# Fitting a minibinder to a group II intron maturase domain

How can a small protein cover a surface where exposed aromatic rings lie beside arginines and lysines? Burying nonpolar groups is generally favorable, but stripping water from a charge is costly unless a partner replaces it. This was the problem posed by a largely helical site on a group II intron maturase-specific domain-containing protein from Pseudomonadota.

Target sequence: MRVVTTIPRDKARNFAASLTAKLSGNYSESKIDMVESINRKLKGWAAFYQFVDYKAKVFSYIDGVVFWKLAHWLGHKYRSRLKPLMRHWFKAPASGQSKTWVLYGKTNLGLFSGAILYRLVGHGKKRFRWRLPEGNPYLRTDGHNGNPPF

Starting 93-residue minibinder: MSFEELRERAERDYDENSVNDDYRNMVEILFYGGYSKEEAIRQIALNFEFSEVLELSEEQSEAVREIFRRLFDNEPGGLGDLWRELEEEERRQ

Backbone model:
Amino acid sequence: MRVVTTIPRDKARNFAASLTAKLSGNYSESKIDMVESINRKLKGWAAFYQFVDYKAKVFSYIDGVVFWKLAHWLGHKYRSRLKPLMRHWFKAPASGQSKTWVLYGKTNLGLFSGAILYRLVGHGKKRFRWRLPEGNPYLRTDGHNGNPPF
Amino acid sequence: MSFEELRERAERDYDENSVNDDYRNMVEILFYGGYSKEEAIRQIALNFEFSEVLELSEEQSEAVREIFRRLFDNEPGGLGDLWRELEEEERRQ
Repeated sequence: MRVVTTIPRDKARNFAASLTAKLSGNYSESKIDMVESINRKLKGWAAFYQFVDYKAKVFSYIDGVVFWKLAHWLGHKYRSRLKPLMRHWFKAPASGQSKTWVLYGKTNLGLFSGAILYRLVGHGKKRFRWRLPEGNPYLRTDGHNGNPPF
Repeated sequence: MSFEELRERAERDYDENSVNDDYRNMVEILFYGGYSKEEAIRQIALNFEFSEVLELSEEQSEAVREIFRRLFDNEPGGLGDLWRELEEEERRQ
């Protein structure tokens, strides 16, 4: 007989709710700082539960909630329909990786930066390094160092 | 929980979410995010399990996915129709 451990469903639901609570408003906050804040929470939670059995289901649930709540927040922030937003920022960070939010823009302090929304699924398998096509976002992009094309 | 009770709760959840604007926005986001129909159904089933604070066995989880799949395919005016409308819109683009 095998001992089976799982993450309690109410803890997962409550974590997802607390993680995305500020995405119900705060539309003037930088998308970069928002994603970095969410990433810190996701990474800590993943490390805490990394050895639990059947964690893939819970991780998939939380990833899904964060994915669509951030999409909705961005749509409201930029007063944009979903399809153009996703064409612009929803992509694989590197070849062979699943799509996620890959955002460029100013931080709350006004610095240009990038952020990649972390995914719980695949935690601990490999670390990817921030890498942009054709160079650093602080130097040049298709939108240059001015306003992003958004 | 009996299979019949699980089915009743899943069907109620599906019907309620089929008219919920935030939930319909979620389905649209899954579509544009590149989810397959089956992956979207899996997410809908996960949302049900966690919102109801259930801890389903593998057998129960598959049963719930099958219930949602049938509703998705057959229930008029629901999330399945939304998905098919999005597919048609994409073809016209």

All structures and binding effects here were computed, and none was tested experimentally.

Binder helix 2 lay against the target's Phe67, Trp68 and Leu82, while helix 3 and the following loop met its Arg9, Arg13, Lys57 and Tyr61. Each variant was made by mutating the best binder so far, the incumbent, and was compared with it.

## Around the target's aromatic patch

Let's talk about Tyr35→Phe, in the loop after helix 2, where tyrosine only grazed target Gly64 and Phe67. The mutation helped predicted binding and was kept. Phenylalanine settled against target Phe67 and Phe90, probably because a ring without a hydroxyl was easier to bury there.

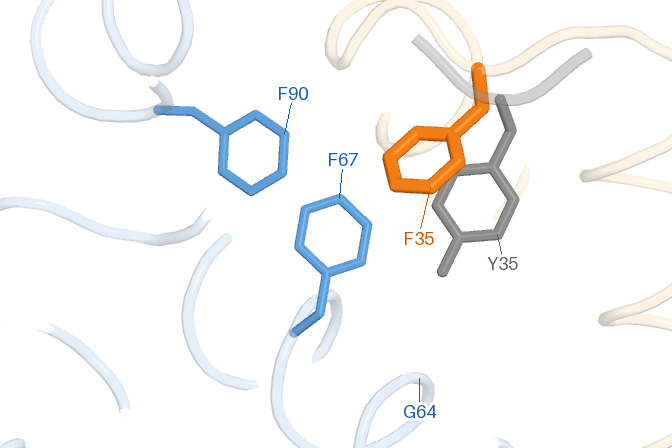
Tyr35→Phe beside target Gly64, Phe67 and Phe90, with the old side chain gray, the new one orange and target residues blue. In every panel, a dashed line is a polar contact in that particular model; the description keeps to bonds found in a majority of the models.

Tyr32→Trp + Asn47→Val changed a helix 2 ring resting on target Lys83 and a helix 3 amide skimming target Tyr61 and Val65. The outcome was a gain in modeled binding, and both mutations were carried forward. Trp32 covered target Leu82 as well as Lys83, while Val47 only brushed Tyr61, and binder Glu90 lost its salt bridge to Lys83. The broader ring may have helped, but neither mutation was tried alone.

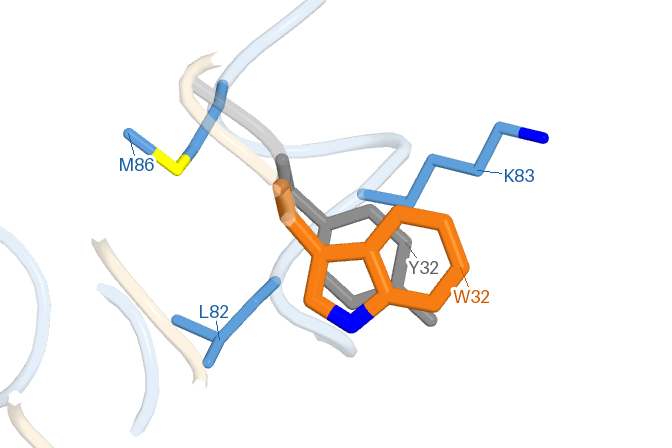
Tyr32→Trp with target Leu82, Lys83 and Met86.

Ile29→Thr altered a helix 2 residue surrounded by target Phe67, Trp68, Ala71, His72, Leu82 and Met86. It seemed favorable to predicted binding, and this variant became the incumbent. Threonine kept these partners except His72 and Leu82, and binder Trp32 also left Leu82. Lost contacts hardly explain a gain, but isoleucine may have crowded the site.

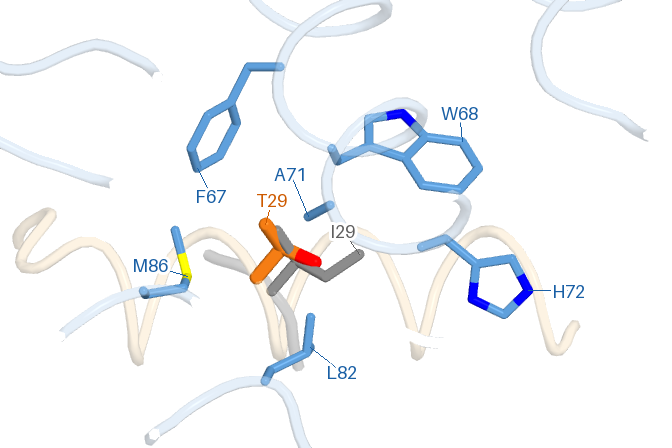
Ile29→Thr among target Phe67, Trp68, Ala71, His72, Leu82 and Met86.

## Along the target's basic patch

Consider Val53→Asp, at a loop position that leaned on target Asp10. Predicted binding hardly changed, so valine stayed. Aspartate formed a salt bridge with target Arg13, and binder Leu56 gained a backbone hydrogen bond to target Lys57. Binder Ser51, however, lost its backbone bond to Arg13, perhaps canceling the benefit.

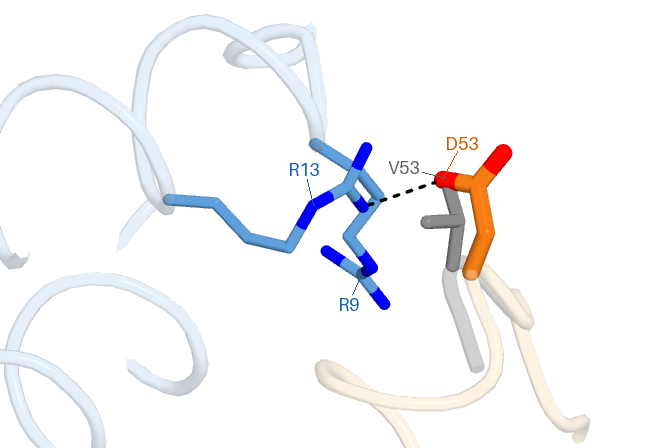
Val53→Asp near target Arg9 and Arg13, with the old binder superimposed on the new pose.

Glu49→Asp shortened a helix 3 side chain that formed salt bridges with target Arg9 and Lys57. The outcome was a loss of computed binding. Both bridges survived, but packing against Lys57 disappeared, as did the backbone hydrogen bond from binder Leu54 to Arg9. Reach apparently mattered along with charge.

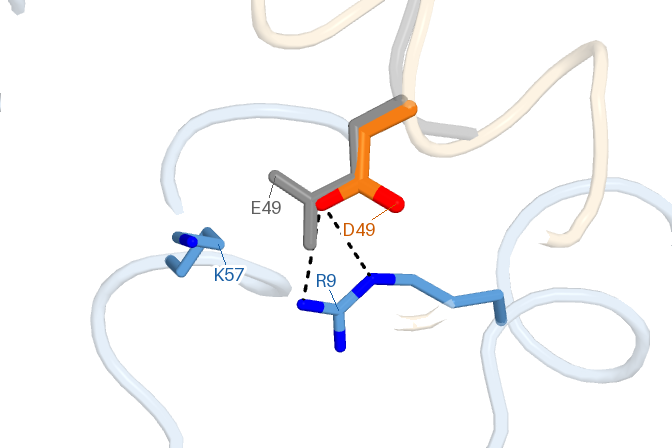
Glu49→Asp with target Arg9 and Lys57.

Leu46→Ile moved the branch point of a helix 3 residue lying against target Lys57 and Ser60. It seemed inconsequential for predicted binding and was not kept. Isoleucine met target Tyr61 instead, and binder Asp22 gained a salt bridge to target Lys69, suggesting a roughly even exchange.

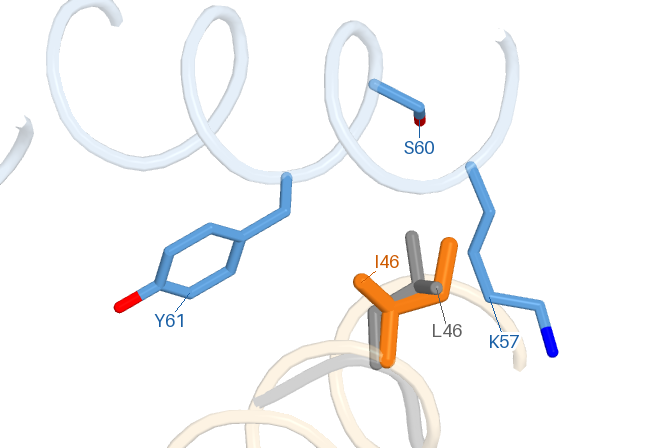
Leu46→Ile with target Lys57, Ser60 and Tyr61.

## Across binder helices 2 and 3

Let's talk about Thr29→Lys, where threonine touched target Phe67, Trp68, Ala71 and Met86. It badly hurt predicted binding. The binder shifted, with lysine leaving Phe67 and Met86, reaching target Leu82 and hydrogen bonding to His72. Binder Gln93 also lost its hydrogen bond to target Lys83. A long, charged chain probably fitted poorly in this tight, largely nonpolar spot.

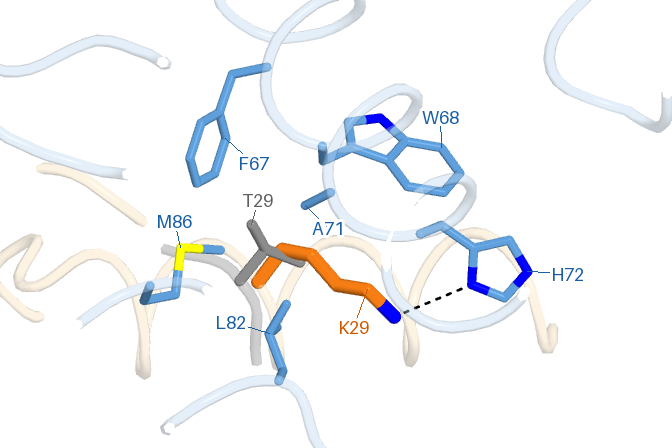
Thr29→Lys among target Phe67, Trp68, Ala71, His72, Leu82 and Met86.

Asn25→Met + Phe50→Leu replaced a helix 2 amide hydrogen bonded to target His72 and a helix 3 ring nestled among target Arg9, Ala12, Lys57, Val58 and Tyr61. The outcome was weaker modeled binding. Met25 lay against His72 and made a backbone bond to it, but Leu50 retained only Arg9 and Tyr61. Losing the ring was a plausible cause, though the pairing left this unresolved.

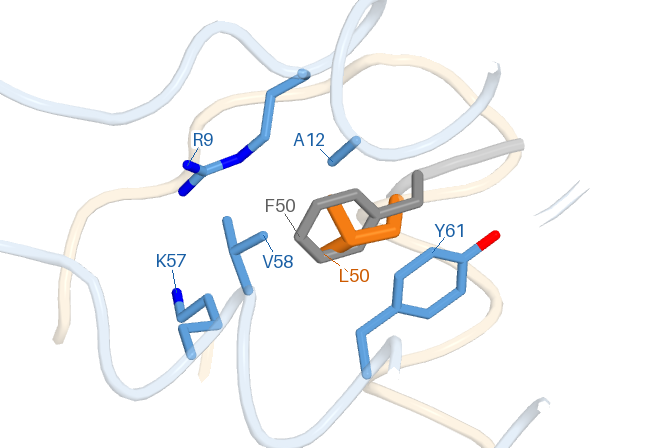
Phe50→Leu among target Arg9, Ala12, Lys57, Val58 and Tyr61.

Gln43→Tyr + Glu55→Tyr changed a helix 3 residue in faint contact with target Ser60, Tyr61, Gly64 and Val65, and a loop residue resting on target Arg9. The pair seemed highly unfavorable to predicted binding. The variant could not be placed reliably on the target, so no contacts could explain the result.

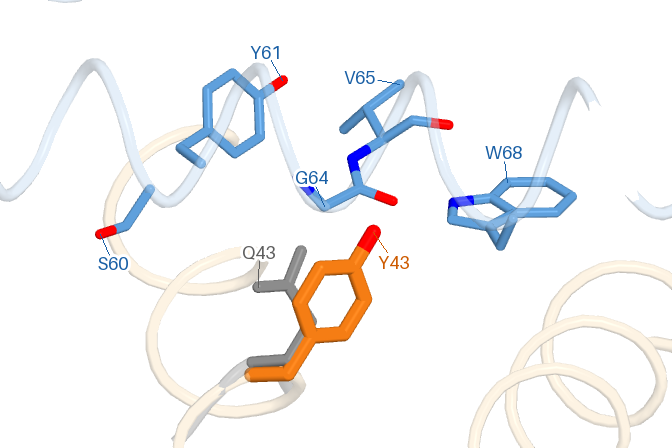
Gln43→Tyr near target Ser60, Tyr61, Gly64, Val65 and Trp68, with the variant superimposed on the earlier pose.

Consider Glu28→Trp, at a helix 2 position touching target Leu82. It sharply reduced predicted binding. Tryptophan still touched Leu82, while binder Thr29 lost target Ala71. The bulky ring may have disturbed the seating of the helix, although so small a change in contacts did not account for so large a loss.

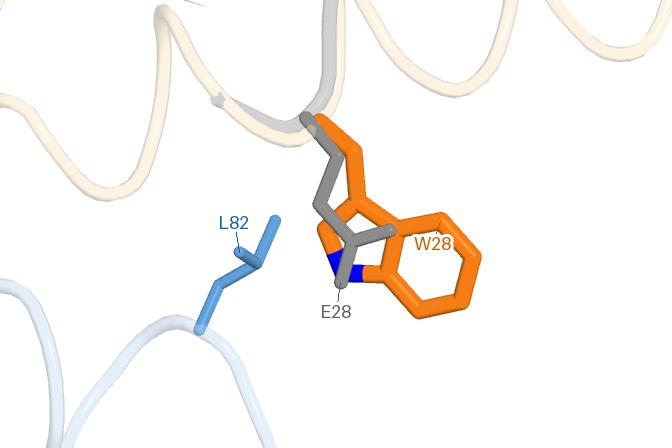
Glu28→Trp beside target Leu82.

## The binder's loops

Leu56→Asn made a loop residue polar where it had just grazed target Lys57. The outcome was a loss of computed binding. Asparagine found no lasting partner, and despite new contacts elsewhere, binder Glu49 lost its bridge to target Arg9 and its packing against Lys57. Leucine may have helped position its neighbors.

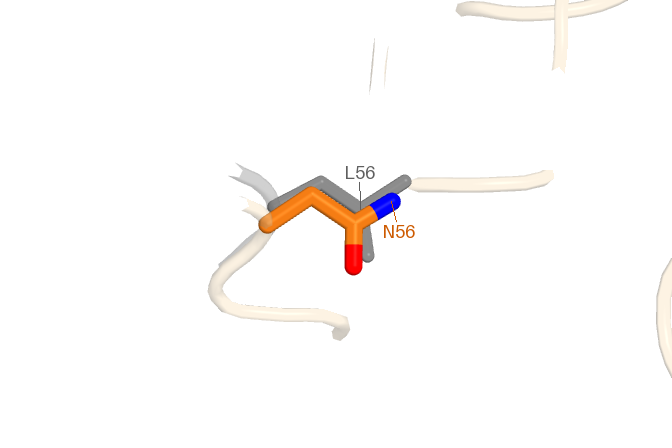
Leu56→Asn, with the old binder superimposed on the new pose and no target residue near enough to draw.

Val53→Arg + Leu54→Ala changed both the valine against target Asp10 and the leucine whose backbone bonded to target Arg9. Together they seemed very unfavorable to modeled binding. The binder shifted, neither new residue held a contact, and binder Ser51 and Gln93 lost their hydrogen bonds to the target. Repulsion from the basic patch, a loosened loop or both could have been responsible.

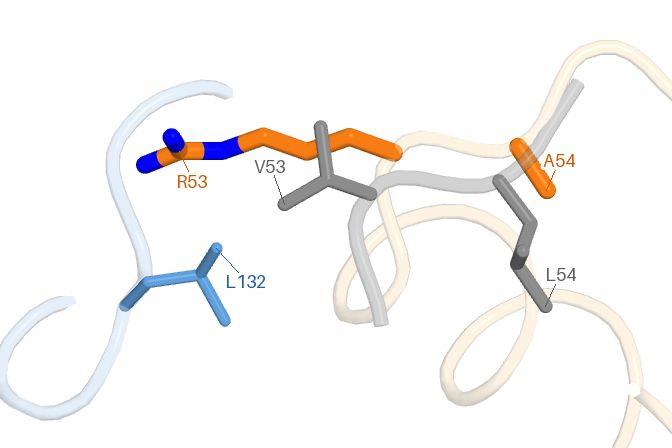
Val53→Arg + Leu54→Ala with target Leu132, the old binder superimposed on the new pose.

Let's talk about Phe35→Trp + Leu54→Glu, which enlarged the ring against target Phe67 and Phe90 and put a charge on the residue bonded to target Arg9. The pair greatly hurt predicted binding. Trp35 lost Phe90, Glu54 scarcely reached Arg9, and binder Glu49 traded its Arg9 salt bridge for a backbone bond. Either an oversized ring or a rearranged loop might explain the loss.

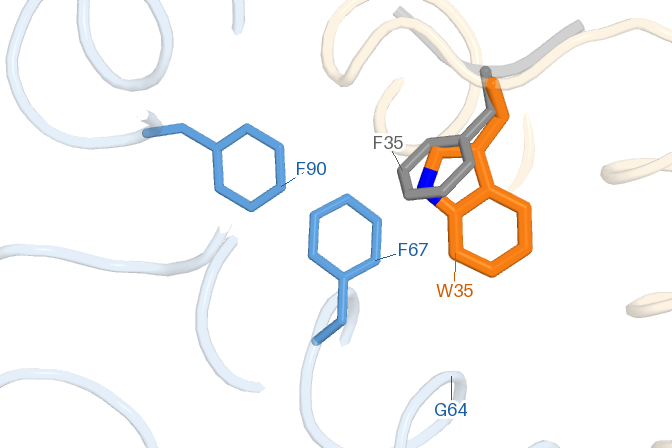
Phe35→Trp beside target Gly64, Phe67 and Phe90.

Val53→Glu put a longer acid than the earlier aspartate in place of the valine touching target Asp10. The outcome was no real change in predicted binding, and the incumbent stood. Glutamate likewise paired with target Arg13 while binder Ser51 lost its backbone bond there, again suggesting an even trade.

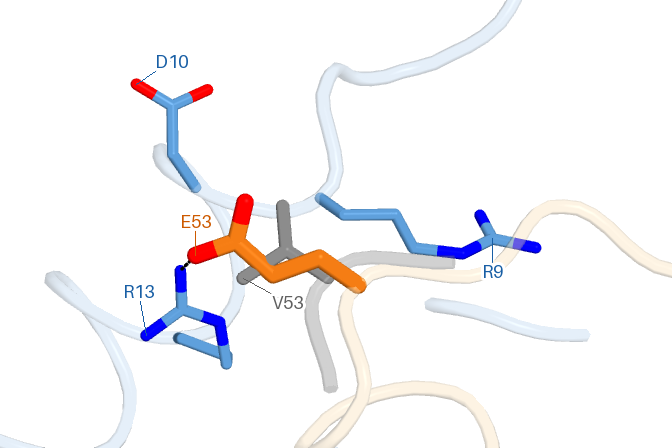
Val53→Glu near target Arg9, Asp10 and Arg13.

Leu54→Ile + Glu55→Ala altered neighbors that engaged target Arg9, through a backbone bond and packing respectively. The pair seemed strongly unfavorable to computed binding. Ile54 kept the bond, but Ala55 made little contact with Arg9, and binder Thr29 lost target Ala71. Removing an acid beside arginine, or branching the side chain nearer the loop's backbone, may have been costly.

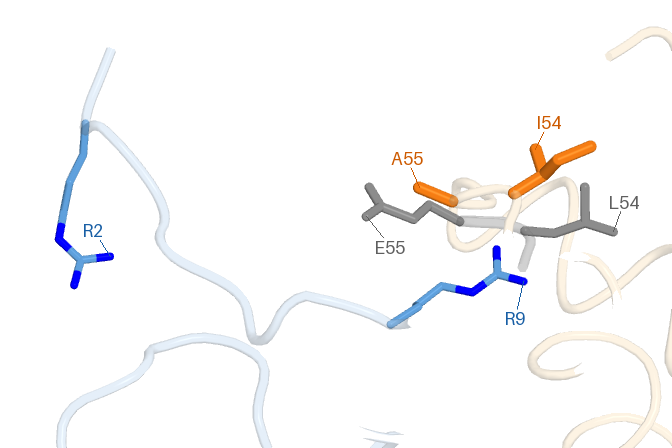
Leu54→Ile + Glu55→Ala near target Arg2 and Arg9.

## Binder helix 2 against target Phe67

Consider Thr29→Ala + Leu30→Tyr. Threonine had touched target Phe67, Trp68, Ala71 and Met86, and leucine only Phe67. The pair helped predicted binding and was kept. Ala29 retained Phe67 and Trp68, and Tyr30 lay against Phe67. Binder Trp32 regained target Leu82, while binder Gln43 met target Gly64 and hydrogen bonded to the backbone of Tyr61. The smaller residue may have let the helices settle closer, but its contribution could not be separated from tyrosine's.

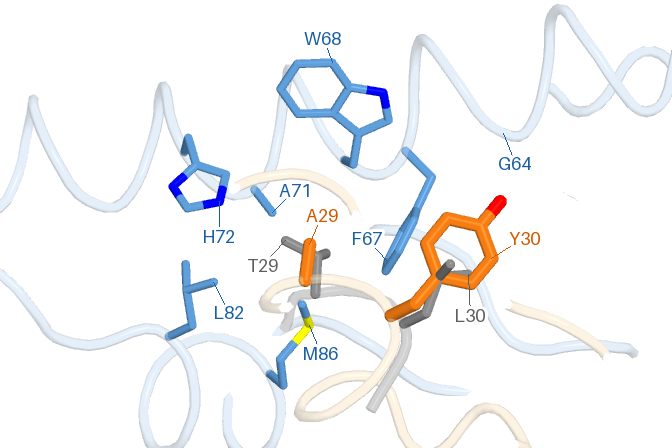
Thr29→Ala + Leu30→Tyr among target Gly64, Phe67, Trp68, Ala71, His72, Leu82 and Met86.

## The whole interface

That variant was the best overall, with far better predicted binding than the start and a confidently modeled interface. It carried Ile29→Ala + Leu30→Tyr + Tyr32→Trp + Tyr35→Phe + Asn47→Val.

Final sequence: MSFEELRERAERDYDENSVNDDYRNMVEAYFWGGFSKEEAIRQIALVFEFSEVLELSEEQSEAVREIFRRLFDNEPGGLGDLWRELEEEERRQ

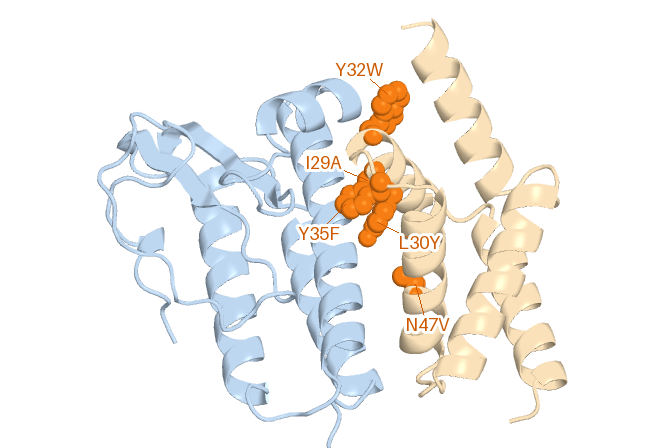
The final complex, with the target pale blue, the binder pale orange and side chains that differ from the start as orange spheres.

At the target's aromatic patch, the predictions favored a small residue at binder position 29 and phenylalanine at 35, against target Phe67 and Phe90. Binder Tyr30, Trp32 and Val47 also belonged to favored variants, though each arrived with another mutation. Lysine at 29 and tryptophan at 28 were strongly disfavored.

At the basic patch, the predictions favored keeping binder Glu49, with its full reach toward target Arg9 and Lys57, and nonpolar Leu56. Paired mutations suggested, less directly, preserving the ring of binder Phe50 along with Gln43, Leu54 and Glu55, and avoiding arginine at 53. Binder position 46 accepted leucine or isoleucine, and 53 accepted valine or either acid, where an added salt bridge displaced a hydrogen bond and brought no predicted gain.